Tuning a minibinder against a bacterial protein domain

The target is a bacterial large polyvalent protein associated domain-containing protein, or possibly one domain of it.

Target sequence: MTNYTFEEIKGLLLKSIQEHDFESELRLCFHDNPNEYMIIIYDDHCSFQRCGNPKEASGEYNYESLDELYKAQQVDGIVLERDWGKIKELQCTDFDILGLWD

Its binding site combines helices, strands and loops, with both hydrophobic and acidic side chains. The binder is a 93-residue, three-helix miniprotein.

Starting sequence: SKKSKREILMKMLEHIIEELEKLLRDIERVKREKGGDFEEELEDLEEETEETLEEAEEMEERGEFDSEEIKKFKRRLRKFEFRFREILGELEQ

The two are predicted to dock like this:
């Protein structure tokens, strides 16, 4: 279970791009799922994809907003709004370097 | 604040350089271990990664860069990593 809510993560992603002009890459993994996933924030959109499985396409999909990404059905049937409590770990080296979280 | 932003940008560039170096080591290892089947694709990726590393190192040495240049390198690194992962997936088939 993650120590951050989606609203907190949304705030950090938006701060990274809006205040620091940096396209942060947030990695997620879930309980009972060996795959790793990634959210990337851009100036005017964001994306979700699977990473860490070299045998299958990433399923990358772009969204106009993080709220849209949160509610959408993703690769592997993930829906972040439903599945947020199933997150095992969040990692973002970019946030560490930017000093956005501890 | 200006000092903080410049320090942050330098740390980002240093991190990108470290990740490019790691990717090169991984490419070289896979070329050695798997040989043959995707050697040309791995060599092309290695060459592009080396060129980008040289550009990043020159920028680090010069010390004059902005967030747009850092984003350019990060986007290129991400594309290289995805190409590498795709090649690995094909080698396992």
């Amino acid at each position: 279970m993650t120590n951050y809510t989606f609203e907190e993560i949304k705030g950090l992603l938006l701060k990274s791009i809006q205040e620091h002009d940096f396209e942060s890459e947030l990695r997620l993994c879930f309980h009972d799922n060996p795959n790793e996933y990634m959210i990337i924030i851009y100036d005017d959109h964001c994306s979700f994809q699977r990473c860490g499985n070299p045998k299958e396409a990433s399923g990358e999909y772009n969204y106009e907003s993080l709220d849209e990404l949160y509610k959408a059905q993703q690769v592997d049937g993930i829906v972040l709004e439903r599945d947020w409590g199933k997150i095992k770990e969040l990692q973002c080296t970019d946030f560490d370097i930017l000093g956005l979280w501890d | 604040s200006k000092k903080s932003k410049r320090e942050i940008l330098m740390k980002m560039l240093e991190h990108i350089i470290e990740e490019l170096e790691k990717l090169l080591r991984d490419i070289e290892r896979v070329k050695r271990e798997k040989g043959g089947d995707f050697e040309e694709e791995l060599e092309d990726l290695e060459e592009e990664t080396e060129e980008t590393l040289e550009e990043a190192e020159e920028m680090e040495e010069r010390g004059e860069f902005d967030s747009e240049e850092i984003k350019k390198f990060k986007r290129r690194l991400r594309k290289f990593e995805f190409r590498f992962r795709e090649i690995l997936g094909e080698l396992e088939q």

Every structure and binding effect here is a computer prediction, not a measurement. Each round changes the current lead, initially the starting design.

Q: Binder K71 and K74, in helix 3, form salt bridges with target D21, D43, E25 and D94, while R85 rests on target C51 and P54. Does K71→E + K74→D + R85→F help or hurt?

A: It hurts badly in the prediction, and no reliable pose emerges. Acids facing acids probably repel, though the changes cannot be judged separately.

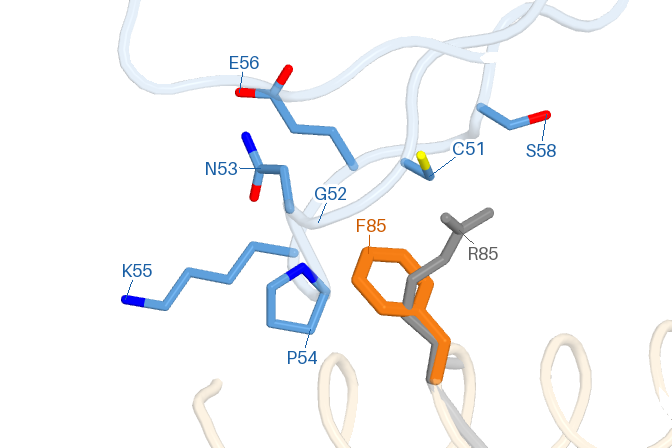
R85→F, overlaid on the earlier pose near target C51 to K55, with the old side chain gray, the new orange and target residues blue. In every panel, a dashed line is a polar contact in that particular model; the text follows the consensus of the predictions, so the two can differ.

Q: Binder E92, in helix 3, has no lasting target contact. Is binding impaired by E92→A?

A: No, predicted binding is preserved. The alanine touches target K55, apparently to little effect, so the lead stands.

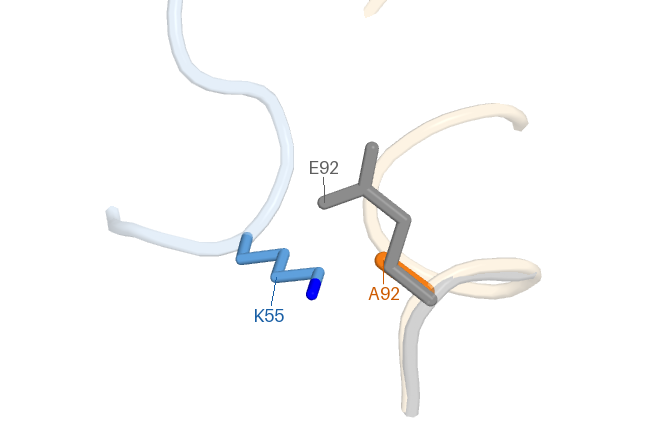
E92→A beside target K55, with the old binder overlaid on the new pose.

Q: Binder F82, in helix 3, lies against target M38 and Q49. Would the F82→H variant bind more weakly or more strongly?

A: Probably neither; the predictions are roughly equal. Histidine meets target S58 instead, suggesting that phenylalanine is dispensable here. The lead stays.

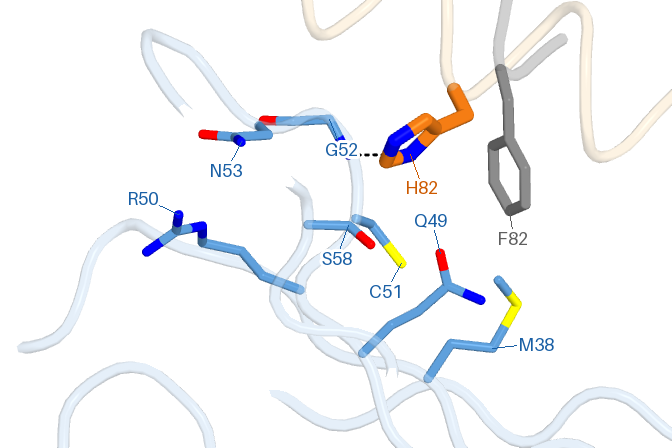
F82→H near target M38, Q49 and S58.

Q: Binder K71 and K74 pair with target acids, as R75 does with target E23. Does K71→Y + K74→H + R75→Y help or hurt?

A: It is predicted to hurt greatly, leaving no trustworthy pose. No acid is added, so losing positive charge or adding bulky rings may be enough.

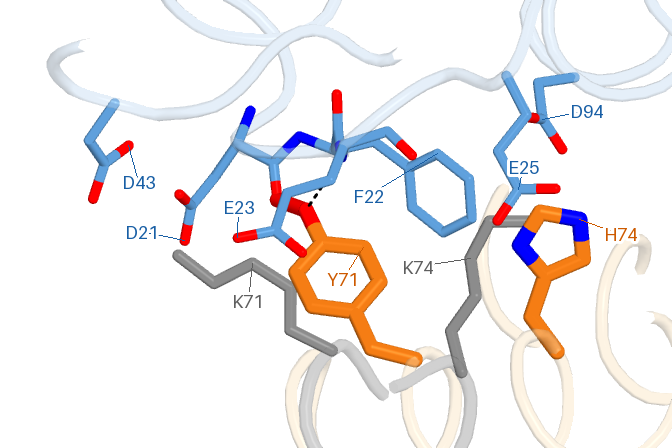
K71→Y + K74→H near target D21, E23, E25 and D94.

Q: In binder helix 1, K5 has no stable contact and M12 nestles among target F22, D94, I97 and L98. Binder K71 pairs with target D21, and R78 with target E25. Is binding impaired by K5→E + M12→N + K71→R + R78→E?

A: Yes, severely, by prediction, and the pose is uncertain. A polar group in a greasy pocket and a reversed charge are both plausible causes.

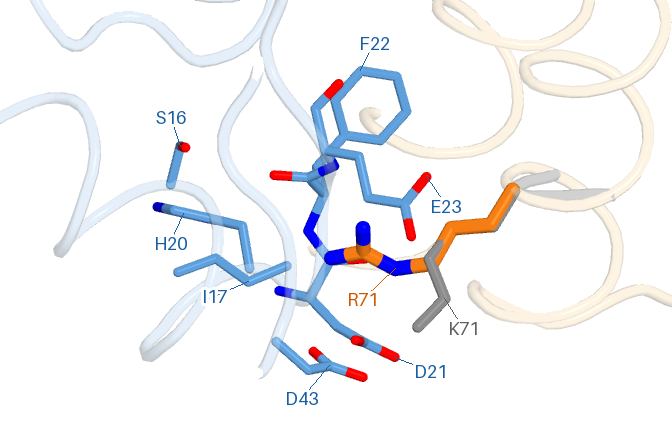
K71→R, overlaid on the earlier pose near target D21, E23 and D43.

Q: Binder M12 occupies that pocket of target F22, D94, I97 and L98. Would M12→F alone bind more weakly or more strongly?

A: More strongly, the prediction says, and it becomes the lead. Phenylalanine keeps all four neighbors and likely fills the space better. Binder K71 also gains a hydrogen bond to the backbone of target D21.

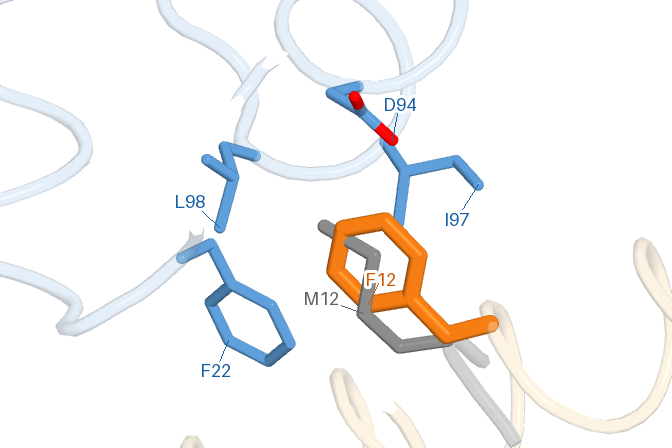
M12→F among target F22, D94, I97 and L98.

Q: In helix 1, binder K11 grazes target I97, and H15 leans on target T93 and I97. Binder R85 now pairs with target E36 but sits near the positive target R27. Does K11→E + H15→Y + R85→I help or hurt?

A: It helps predicted binding, and all three carry forward. Binder E11 settles against target I97, Y15 keeps histidine's partners, and I85 meets target G52. Closer packing or less repulsion could be responsible.

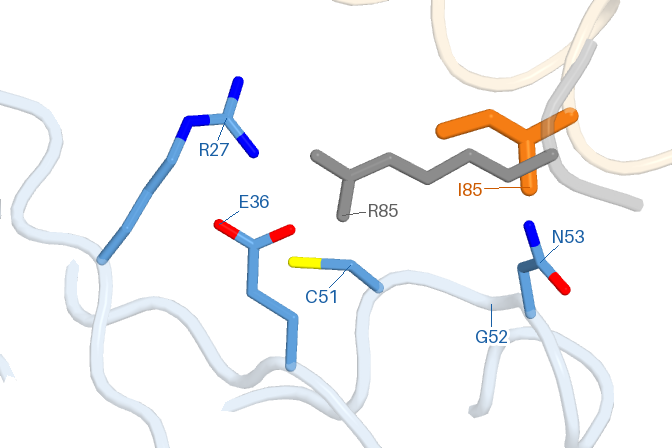
R85→I near target R27, E36 and G52.

Q: Binder E81, in helix 3, forms a salt bridge with target R27. Is binding impaired by E81→D?

A: No, modelled binding holds. The shorter acid loses the bridge, which therefore seems to contribute little. The lead keeps E81.

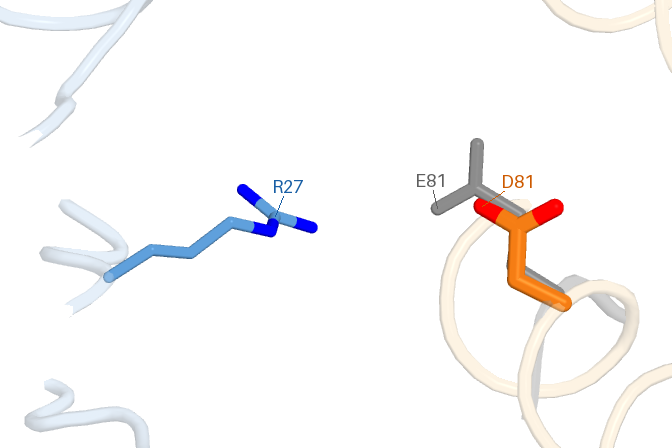
E81→D beside target R27.

Q: Binder F12 fills the pocket, and I85 touches target G52. Would F12→K + I85→H bind more weakly or more strongly?

A: Far more weakly, by prediction. Binder H85 still touches target G52. Lysine pairs with target D94 and contacts F22 but gives up I97 and L98, so a salt bridge seems a poor trade for hydrophobic packing.

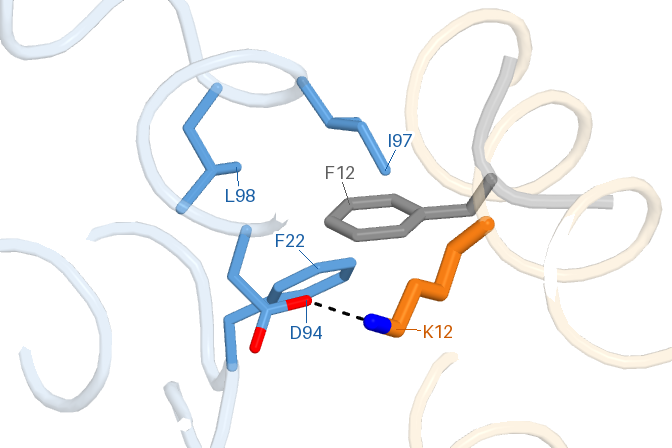
F12→K near target F22, D94, I97 and L98.

Q: Binder F38, in a loop, has no persistent target contact. Does F38→M help or hurt?

A: Neither, as computed. Methionine also stays clear of the target, and the lead is unchanged.

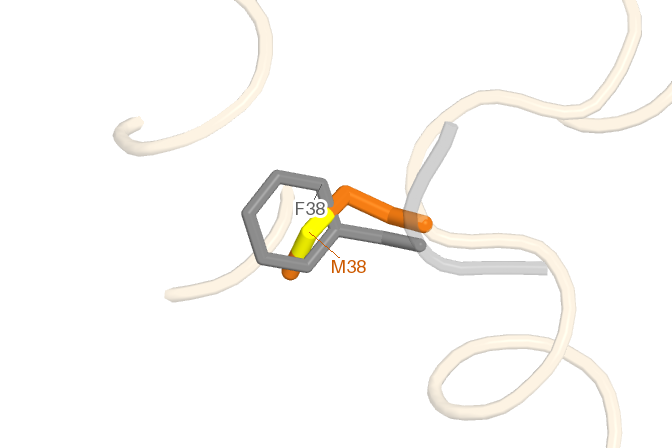
F38→M, with no target residue close enough to draw.

Q: Binder F12 touches target F22, D94, I97 and L98. Is binding impaired by F12→V?

A: Yes, predicted binding falls sharply. Valine reaches only target F22, and binder I70 loses its own contact with that ring. Being hydrophobic is apparently not enough; the side chain also needs reach.

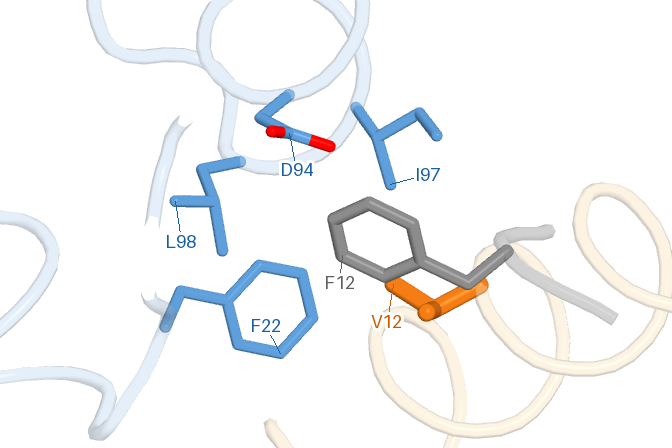
F12→V near target F22, D94, I97 and L98.

Q: Binder S67, in helix 3, brushes target D21 and F22. Binder E48 in helix 2, and E86 and G89 in helix 3, make no regular contact. Would E48→D + S67→T + E86→Y + G89→N bind more weakly or more strongly?

A: More strongly, most likely, and this predicted gain makes it the lead. Binder T67 sits against target D21 and F22, and Y86 against target P54, while D48 and N89 stay clear. Extra packing at both ends of the site may explain it.

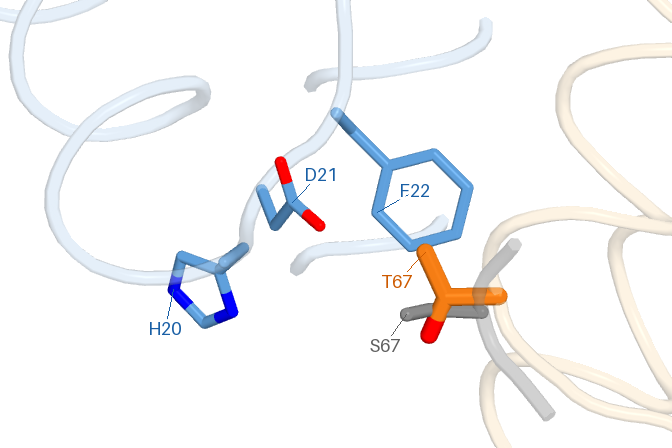
S67→T beside target H20, D21 and F22.

Q: Binder K3, in a loop, hydrogen-bonds to the backbone of target I97. Binder F12 and I70 share target F22, and R75 pairs with target E23. Does K3→R + F12→W + I70→Y + R75→L help or hurt?

A: It hurts heavily in the model, and the pose shifts. Binder R3 loses contact, W12 moves onto target T93 and I97, Y70 reaches target D94, and L75 meets target F22. Two larger rings may crowd the pocket, though the lost salt bridge could also matter.

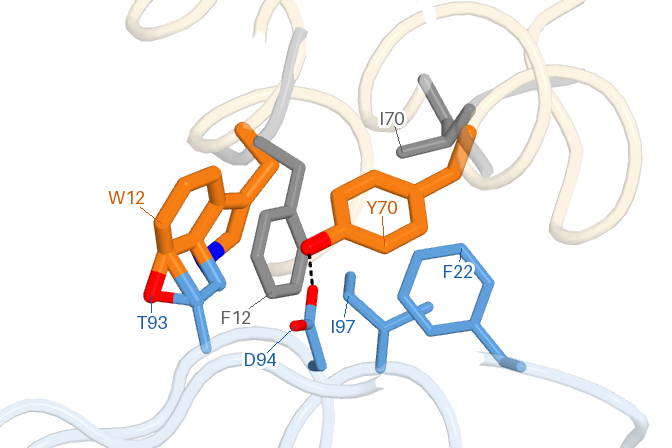
F12→W + I70→Y near target F22, T93, D94 and I97, with the old binder overlaid on the new pose.

Q: In helix 3, binder I70 touches target F22, and F82 spans target M38, Q49, C51 and G52. Is binding impaired by I70→V + F82→L?

A: Not at all; predicted binding is enhanced, and both are kept. Valine still touches target F22, while leucine rests on target C51 and makes a backbone-to-backbone hydrogen bond with target N53. Smaller side chains may let the helix sit closer.

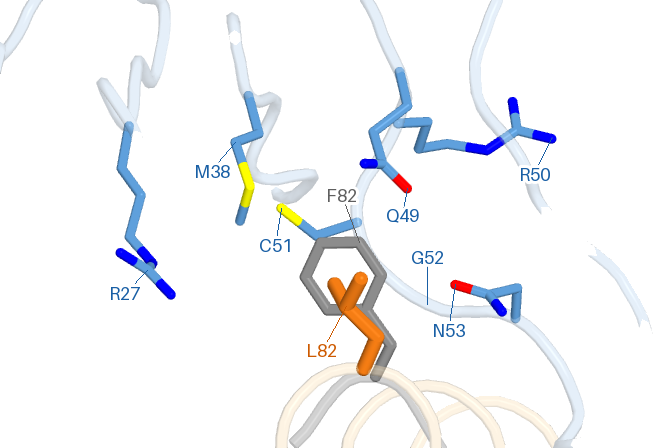
F82→L near target M38, Q49, C51 and N53.

Q: Binder R32 in helix 1 and E60 in helix 2 lie clear of the target. Binder E81 pairs with target R27, and R83 abuts the like-charged target K55. Would R32→K + E60→R + E81→D + R83→N bind more weakly or more strongly?

A: Probably neither; predicted binding is about level, so the lead stays. Binder K32 and R60 remain clear, D81 only skims target R27, and N83 hydrogen-bonds to the backbone of target N53. Any gains and losses seem small or offsetting.

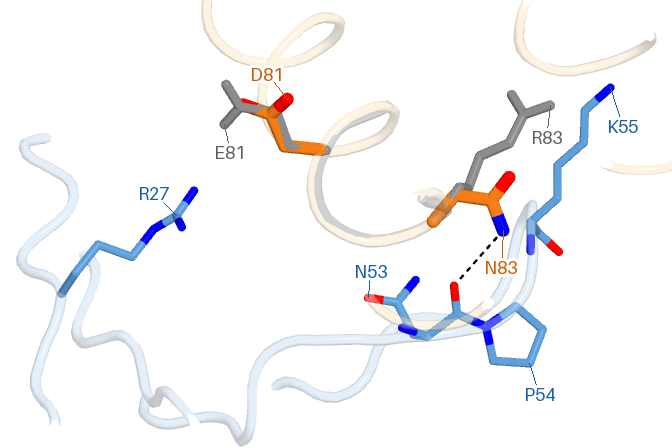
R83→N + E81→D near target R27, N53 and K55.

Q: Binder K3 bonds to the backbone of target I97, K71 grips target D21, and R75 pairs with target E23. Does K3→L + K71→A + R75→G help or hurt?

A: It hurts predicted binding greatly. All three lose their contacts, and binder V70 leaves target F22. The missing salt bridges are likely culprits, and glycine may also loosen the helix.

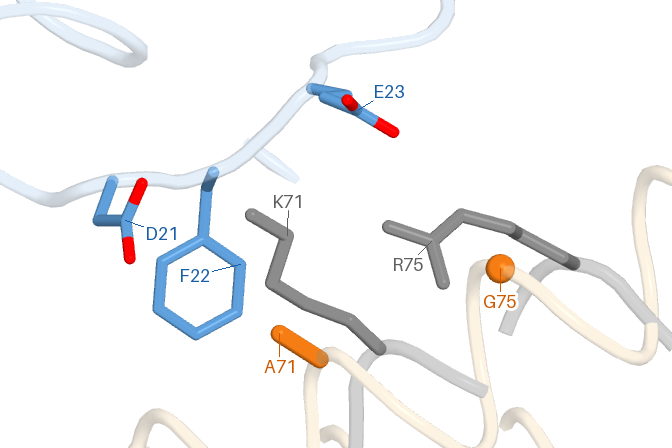
K71→A + R75→G near target D21, F22 and E23.

The best design is the lead from round 14, carrying K11→E + M12→F + H15→Y + E48→D + S67→T + I70→V + F82→L + R85→I + E86→Y + G89→N. It is predicted to bind far better than the start, with a confidently modelled interface.

Final sequence: SKKSKREILMEFLEYIIEELEKLLRDIERVKREKGGDFEEELEDLEEDTEETLEEAEEMEERGEFDTEEVKKFKRRLRKFELRFIYILNELEQ

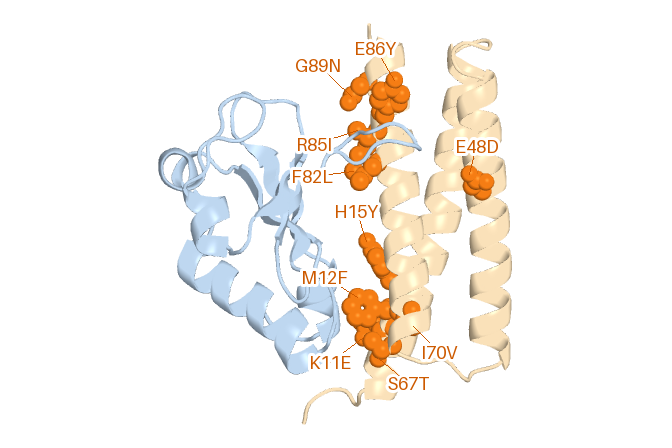
The final complex, with the target pale blue, the binder pale orange and side chains that differ from the start as orange spheres.

The predictions favor phenylalanine at binder position 12, filling the pocket of target F22, D94, I97 and L98, with E11 and Y15 covering target I97 and the compact T67 and V70 against target F22. They favor positive side chains at binder 71, 74, 75 and 78, facing target D21, E23, E25 and D94, although these were only changed in combinations. Along the target loop from C51 to P54, they lean toward uncharged packing from binder L82, I85 and Y86.

They disfavor a short side chain at binder 12 and, on evidence from combined changes, a polar or oversized one there, as well as neutralizing or reversing the positive cluster on helix 3.